Engineer: The target is a branched-chain amino acid ABC transporter substrate-binding protein from Bacillota: MSIIETNKIDAMGISKDEEGLILMLADHLDWKNEPEHLTLLQDKINAYLGFIESNQHSDTYPNIVFEYYVIDVRFKYKATENCLKFFEAINTQLREFNIQVVKSED

The starting binder is this nanobody: QLQLVESGGGLVQAGGSLRLSCTASGSYFWIGWFRQGPGKEREFVASILVDGGIIYYVDSVKGRFTISRDNAKNTLYLQMNSLKSEDTAVYYCAAYEGLLGPGYDHWGKGTRVTVSS

Structure prediction before any mutation:
């Protein structure tokens, strides 16, 4: 976790096919204030995009060129319908950069 | 930098209608309307989150106000029907920049709506 503190990334790892970087984002918020929650989530996703664009992962994985990036949002509370619409909108914008945002629910 | 320009305010009789416009100079995550009545704090009115079809209203305007946008003109509208004296306020367009933006909201200068009895 120490590498996340300086880069605002909760965790990251290399994909099983070894071609992608997986960036994990923990979301512990309930959905009582959905508009605020979605705004905070976009702010965190923007920080992850900044991390990717500045190539900060090279501090951990020197000399590796990733083919794609996945931002894996892990929800404590099940994502709402509007959150899923938000992800679709983000993924449409990010498709050309080989970046996608996905959800995980535990 | 995202710029927001409002128009369409004016004087209208109670029960009447008015349409506000806000033209944006760039992309945004959400865009919406806030208002500040005489002697009151600024309050949320309505918003649209981009590309998701996500729309929010404050309860006091539901059924009377409709928020919409024209993507080709990058223009936000607020159709205000069945206006009441308590709707009298300066209406502000506000937006939060989208992906890869600086992560803060932007405000227009406001447009005055006065509802007379």
């Amino acid at each position: 976790m120490s590498i996340i503190e300086t880069n605002k990334i909760d965790a990251m790892g290399i994909s099983k096919d070894e071609e992608g970087l997986i960036l994990m984002l923990a979301d512990h918020l309930d959905w009582k204030n959905e508009p605020e929650h979605l705004t905070l989530l976009q702010d965190k996703i923007n920080a992850y995009l900044g991390f990717i664009e500045s190539n900060q992962h090279s501090d951990t994985y020197p000399n590796i060129v990733f083919e794609y990036y996945v931002i894996d949002v892990r929800f404590k509370y099940k994502a709402t319908e509007n959150c899923l619409k938000f992800f679709e909108a983000i993924n449409t914008q990010l498709r050309e950069f080989n970046i996608q945002v996905v959800k995980s629910e535990d | 930098q995202l710029q927001l320009v409002e128009s369409g305010g004016g004087l209208v009789q109670a029960g009447g209608s008015l349409r506000l416009s806000c033209t944006a100079s760039g992309s945004y995550f959400w865009i919406g309307w806030f208002r500040q009545g005489p002697g009151k704090e600024r309050e949320f009115v309505a918003s649209i989150l981009v590309d998701g079809g996500i729309i929010y209203y404050v309860d006091s305007v539901k059924g009377r106000f409709t928020i919409s946008r024209d993507n080709a003109k990058n223009t936000l509208y607020l159709q205000m029907n069945s206006l009441k004296s308590e709707d009298t306020a300066v209406y502000y367009c506000a937006a939060y920049e989208g992906l890869l933006g600086p992560g803060y909201d932007h405000w227009g200068k406001g447009t005055r709506v006065t509802v007379s009895s």

How does it sit?

Analyst: Against a helical surface. Binder F29 rests on target Q42 and F86, binder I54 on target N82 and K85, and binder L99 among target L49, I90, Q93 and L94. Binder Y56 and Y96 hydrogen-bond to target E34 and D43, respectively. All structures and binding outcomes here are computed, with no experimental measurement behind them.

Engineer: What do V50->M and G53->S do to the binder?

Analyst: This mutant is predicted to bind much more tightly and becomes the baseline. Binder V50 only grazes target A89, whereas the longer methionine lies against target Q93. Position 53 stays marginal. Binder F29 also gains target A89, and binder W30 gains packing with target L38 and a hydrogen bond to Q42. Neither mutation can be credited alone.

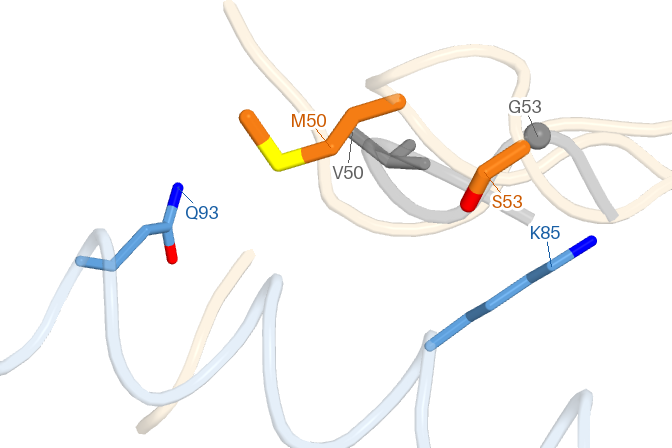
V50->M and G53->S near target K85 and Q93, with old side chains gray, new ones orange and target residues blue. Throughout, dashed lines are the polar contacts of just the one model drawn; a bond that most other predictions lack is treated as absent in the text.

Engineer: On that baseline, what about S53->Y with G98->L?

Analyst: Predicted binding is much weaker, with no reliable placement. Binder G98 hydrogen-bonds through its backbone to target N46, and a side chain may disturb that arrangement, though the bulky tyrosine could also contribute.

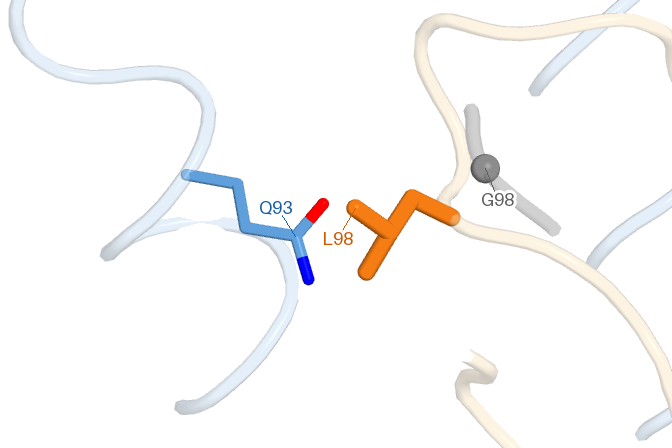
G98->L beside target Q93.

Engineer: And F29->M with D51->M?

Analyst: The mutant is predicted to bind much more weakly, and its pose is uncertain. Binder F29 sits among target Q42, F86, A89, I90 and Q93, while binder D51 is peripheral. Flexible methionine may fill the ring's space poorly.

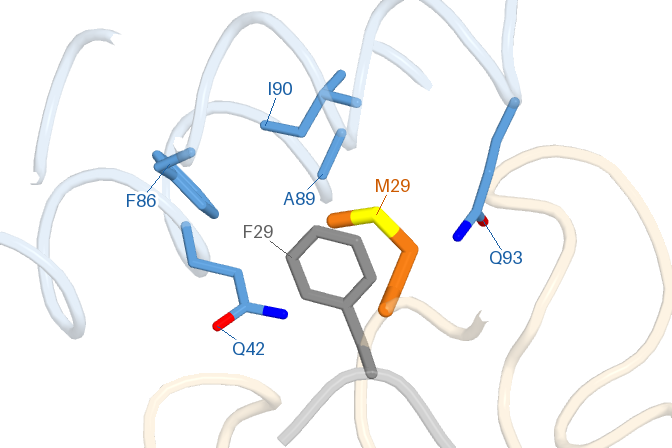
F29->M among target Q42, F86, A89, I90 and Q93.

Engineer: How about binder L49->T with Y96->I?

Analyst: That pair is expected to bind far more weakly, with no dependable pose. Binder L49 only brushes the target, but Y96 hydrogen-bonds to target D43 and N46. Isoleucine lacks both its reach and its hydroxyl, a plausible cost.

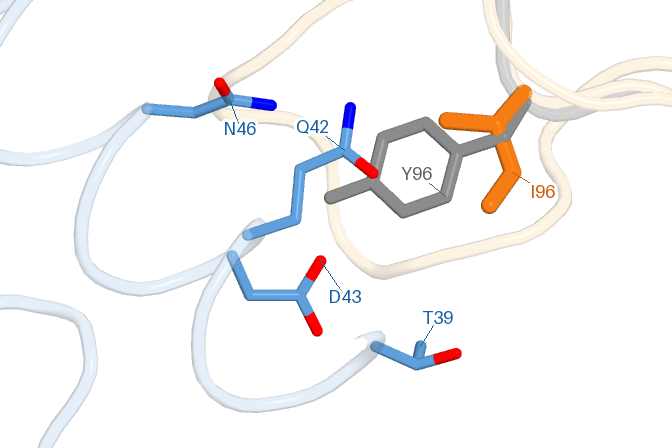
Y96->I overlaid on the baseline pose, near target T39, Q42, D43 and N46.

Engineer: What happens with M50->N and G103->H?

Analyst: It is predicted to bind more weakly. The shorter asparagine gives up methionine's packing against target Q93, and histidine merely skims target T39 and D43. Binder W30 and Y56 both lose target L38, and binder Y96 loses its bond to the target D43 backbone, suggesting a wider loosening.

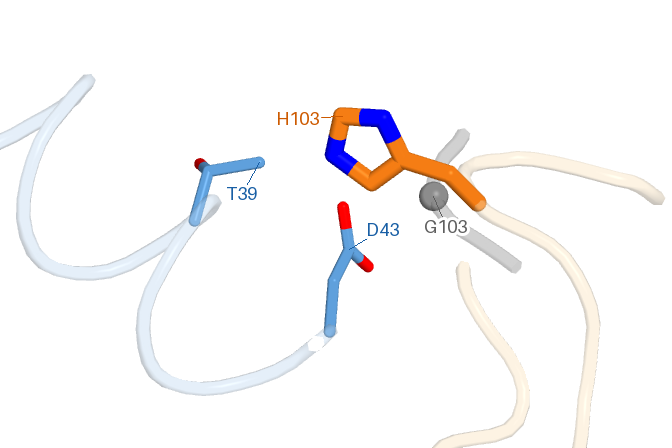
G103->H beside target T39 and D43.

Engineer: And Y56->F with Y96->L?

Analyst: Much weaker binding is predicted, without a trustworthy pose. Both mutations remove hydroxyls, and the original tyrosines hydrogen-bond to target E34 and D43. Those acids probably favor donors over purely hydrophobic neighbors.

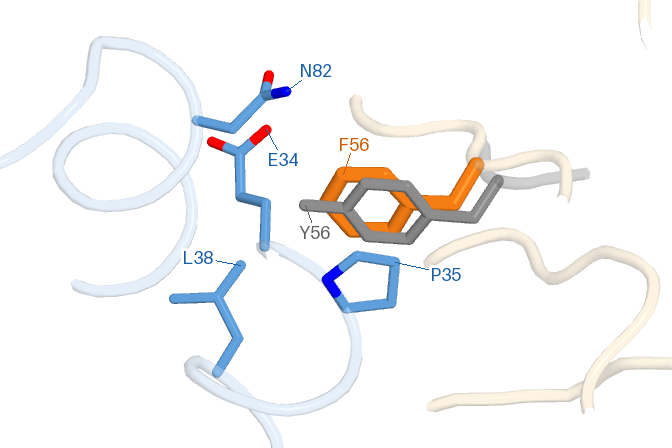
Y56->F near target E34, P35, L38 and N82.

Engineer: What about D51->T with G98->R?

Analyst: This mutant is predicted to bind more weakly. Position 51 stays marginal. Arginine packs against target Q93 and hydrogen-bonds to it, but glycine's backbone bond to target N46 disappears, and binder Y56 loses target L38. The new contacts apparently fail to repay those losses.

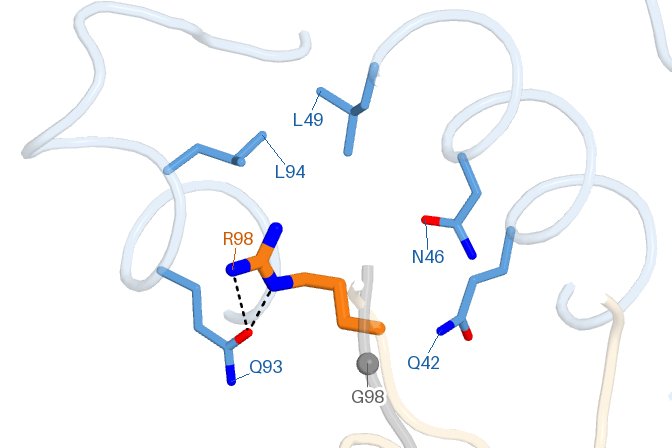
G98->R near target Q42, N46, L49, Q93 and L94.

Engineer: And D51->N with Y96->F?

Analyst: The prediction is weaker binding. Position 51 still just brushes target A89. Phenylalanine keeps the packing against target Q42 but makes none of tyrosine's hydrogen bonds to target D43 and N46, which suggests that the hydroxyl matters.

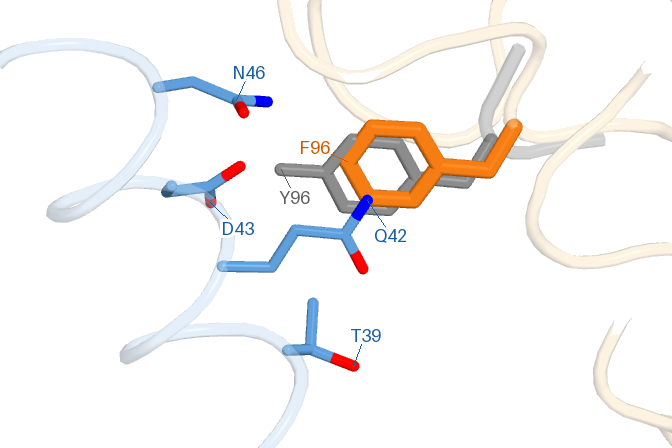
Y96->F near target T39, Q42, D43 and N46.

Engineer: What comes of I54->V with L100->W?

Analyst: The mutant is predicted to bind more tightly and becomes the baseline. Binder L100 only skims the surface, whereas tryptophan's broad ring lies against hydrophobic target L49, L94 and F97, a plausible gain. Valine keeps target N82 and K85 but loses F86. Binder F44, L49 and S53 also settle against target P35, A89 and K85, respectively.

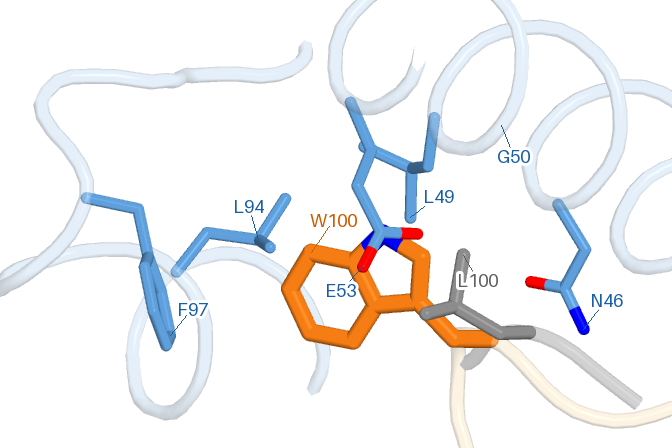
L100->W near target N46, L49, G50, E53, L94 and F97.

Engineer: How about I31->M with L99->I?

Analyst: It is expected to bind more weakly. Binder position 31 has no persistent target contact either way. Isoleucine at 99 loses target I90 and the backbone bond to target N46, while neighboring binder W100 loses target L94. This pair cannot show which mutation is responsible.

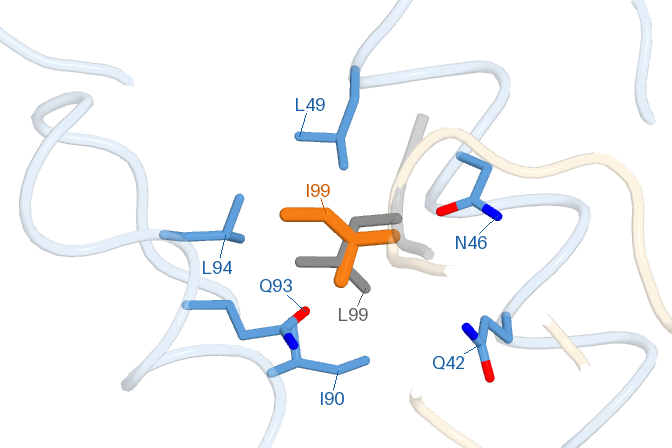
L99->I among target N46, L49, I90, Q93 and L94.

Engineer: And F29->Y with W30->S?

Analyst: Predicted binding is far weaker, and no reliable pose emerges. Serine cannot match binder W30's coverage of target L38 and F86, and tyrosine adds a hydroxyl to largely hydrophobic surroundings. Either could hurt.

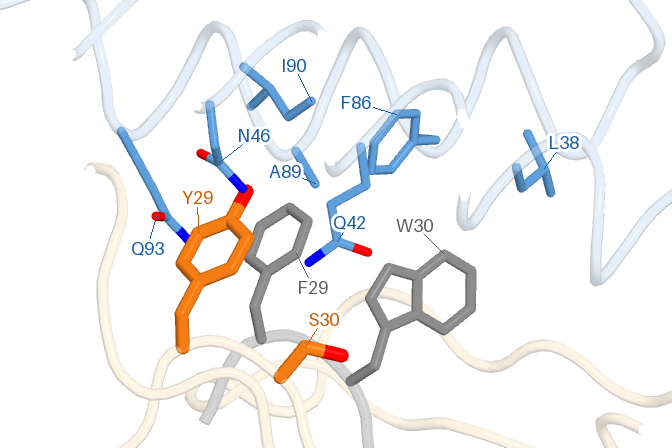
F29->Y and W30->S near target L38, Q42, F86, A89 and I90.

Engineer: What about F29->S with Y56->R?

Analyst: This one is predicted to bind much more weakly, with its placement unresolved. Two binder rings go: small, polar serine probably leaves target F86 and I90 uncovered, and arginine may not reproduce tyrosine's fit against target P35 and L38.

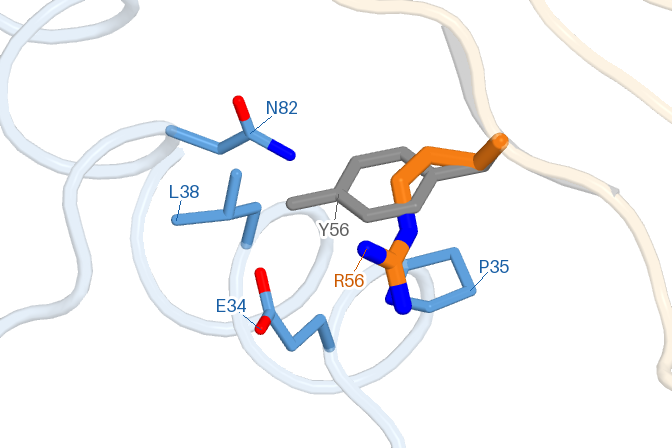
Y56->R overlaid on the baseline pose, near target E34, P35, L38 and N82.

Engineer: And L99->I with P102->R?

Analyst: The mutant is predicted to bind more tightly, so both mutations join the baseline. Binder I99 keeps the backbone bond to target N46 but loses target I90 and L94, and binder W100 loses target L94 and F97. Unlike proline, arginine grazes target D43, an opposite charge. Binder G103 gains a backbone bond to that aspartate, and binder Y96 gains target T39. Since L99->I also appears in a less favored mutant, its partner seems to matter.

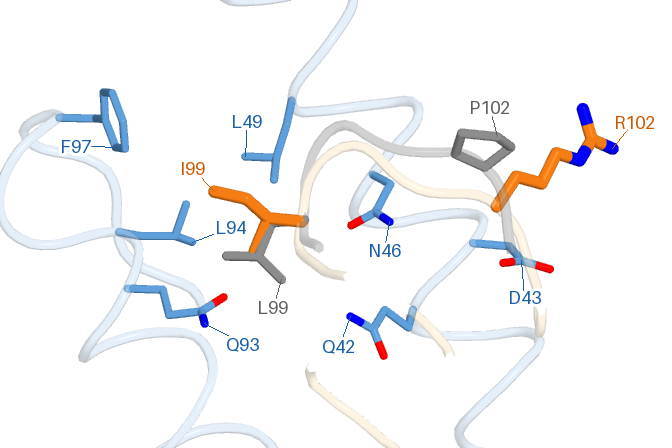
L99->I and P102->R near target D43, N46, L49, Q93, L94 and F97.

Engineer: What do I99->N and Y104->N do?

Analyst: They give much weaker predicted binding and no dependable pose. Polar asparagine probably suits target L49 less well than isoleucine does. Binder Y104 only brushes target T39, so contacts say little about its share.

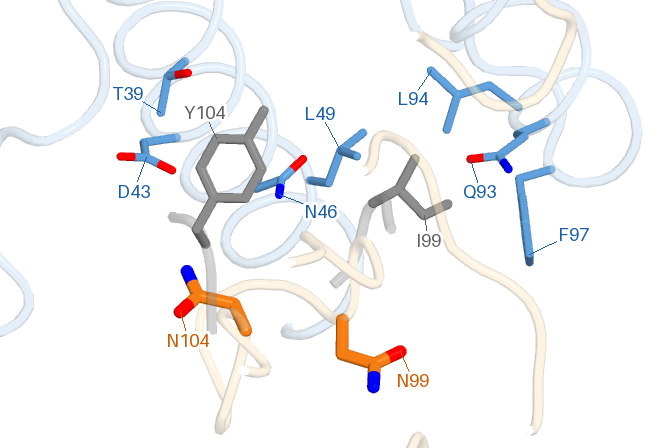
I99->N and Y104->N overlaid on the baseline pose, near target T39, N46, L49 and Q93.

Engineer: How about Y56->V with G98->Y?

Analyst: That mutant is expected to bind far more weakly. Valine retains only target P35, losing the hydrogen bond to E34 and packing with E34, L38 and N82. Tyrosine at 98 finds no lasting contact to replace glycine's bond to target N46, and binder Y96 loses target T39.

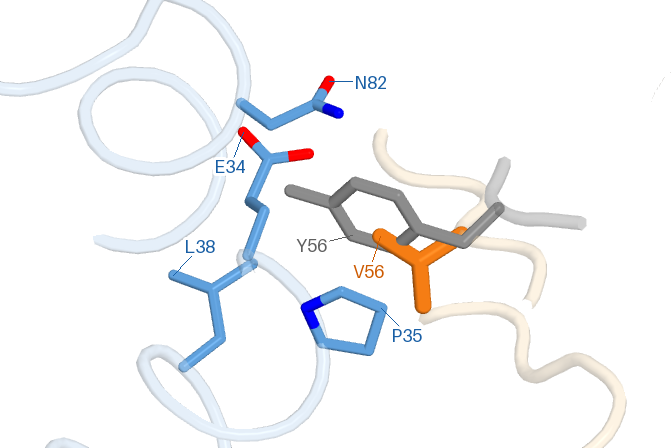
Y56->V near target E34, P35, L38 and N82.

Engineer: And W100->Y with Y104->T?

Analyst: Much weaker binding is predicted, with an uncertain pose. Binder W100 rests on target L49 and E53, which a smaller ring may cover less well. Binder Y104 might support its own loop, though its slight target contact cannot establish that.

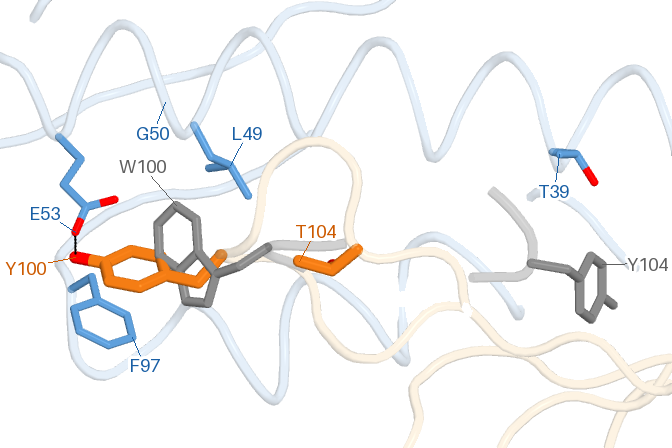
W100->Y and Y104->T near target T39, L49, G50, E53 and F97.

Engineer: What about F29->N with D51->W?

Analyst: It is predicted to bind much more weakly and cannot be placed reliably. Asparagine probably sacrifices the ring's hydrophobic packing around target F86 and I90, while tryptophan may crowd target A89.

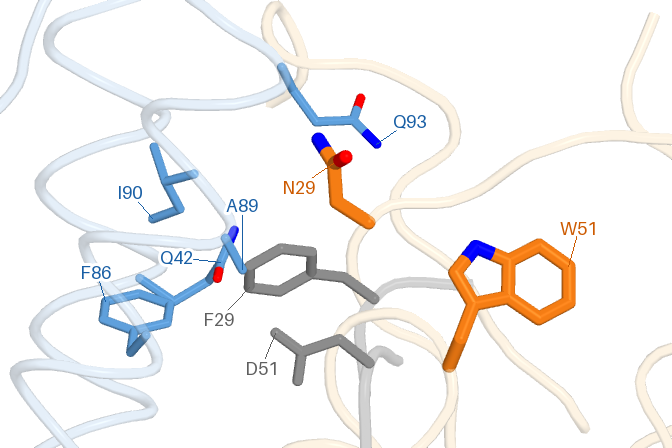
F29->N and D51->W near target Q42, F86, A89, I90 and Q93.

Engineer: And S53->D with Y104->D?

Analyst: Predicted binding is far weaker, with no settled pose. Binder S53 lies against target K85, which might welcome an acid. However, aspartate at 104 removes a ring and may bring negative charge near target D43. The cause remains unclear.

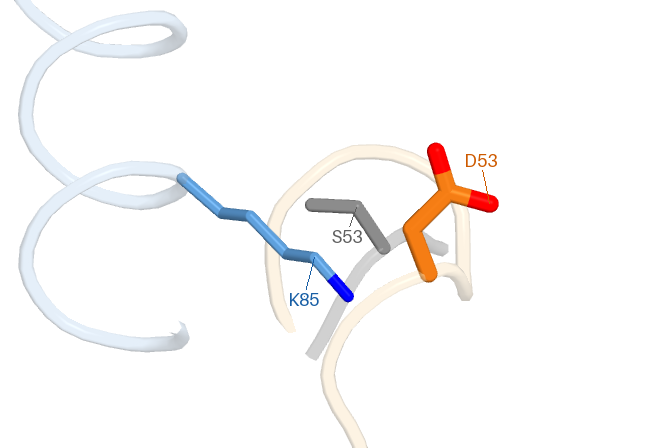
S53->D overlaid on the baseline pose, beside target K85.

Engineer: What happens with Y56->K and W100->L?

Analyst: The mutant is predicted to bind much more weakly. Lysine keeps target P35 and hydrogen-bonds to T39, but loses E34, despite their opposite charges, along with L38 and N82. Leucine keeps target L49 but loses E53. Binder W30, Y96 and G103 also lose contacts, suggesting that the two rings help seat the wider interface.

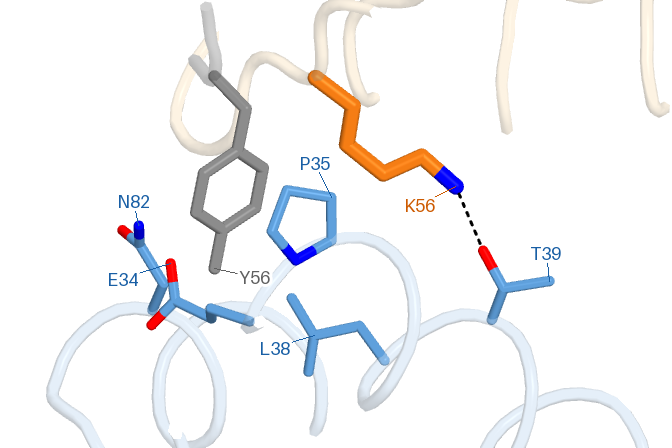
Y56->K near target E34, P35, L38, T39 and N82.

Engineer: Which design comes out best overall?

Analyst: The one carrying V50->M, G53->S, I54->V, L99->I, W100 from L100->W, and P102->R. Its modelled interface is confident, and it is predicted to bind much more tightly than the start. Its sequence is: QLQLVESGGGLVQAGGSLRLSCTASGSYFWIGWFRQGPGKEREFVASILMDGSVIYYVDSVKGRFTISRDNAKNTLYLQMNSLKSEDTAVYYCAAYEGIWGRGYDHWGKGTRVTVSS

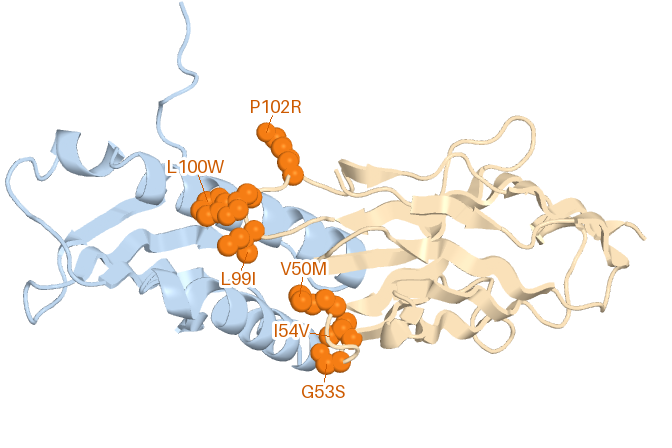
The final complex, with the target pale blue, the binder pale orange and side chains that differ from the start as orange spheres.

Engineer: So what does this target want from a binder?

Analyst: The predictions favor aromatic packing combined with well-placed hydrogen bonds. Binder F29 and W30 cover the patch around target F86, and binder W100 rests on target L49 and E53. Tyrosines at binder 56 and 96 supply both rings and donors for target E34, D43 and N46.

They also favor a binder loop whose backbone can reach the target: G98, I99 and G101 bond to target N46, and G103 to target D43. That argues for glycine at 98 and a hydrophobic side chain at 99. Binder M50, S53, V54 and R102 belong to favored pairs, though their individual contributions are unresolved.

Mutants that replace binder F29, W30, Y56, Y96, W100 or Y104, or enlarge G98, are all predicted to bind more weakly. Because the mutations come in pairs, the case for avoiding changes is strongest where the pattern recurs with different partners, as at 29, 56, 96, 98 and 104.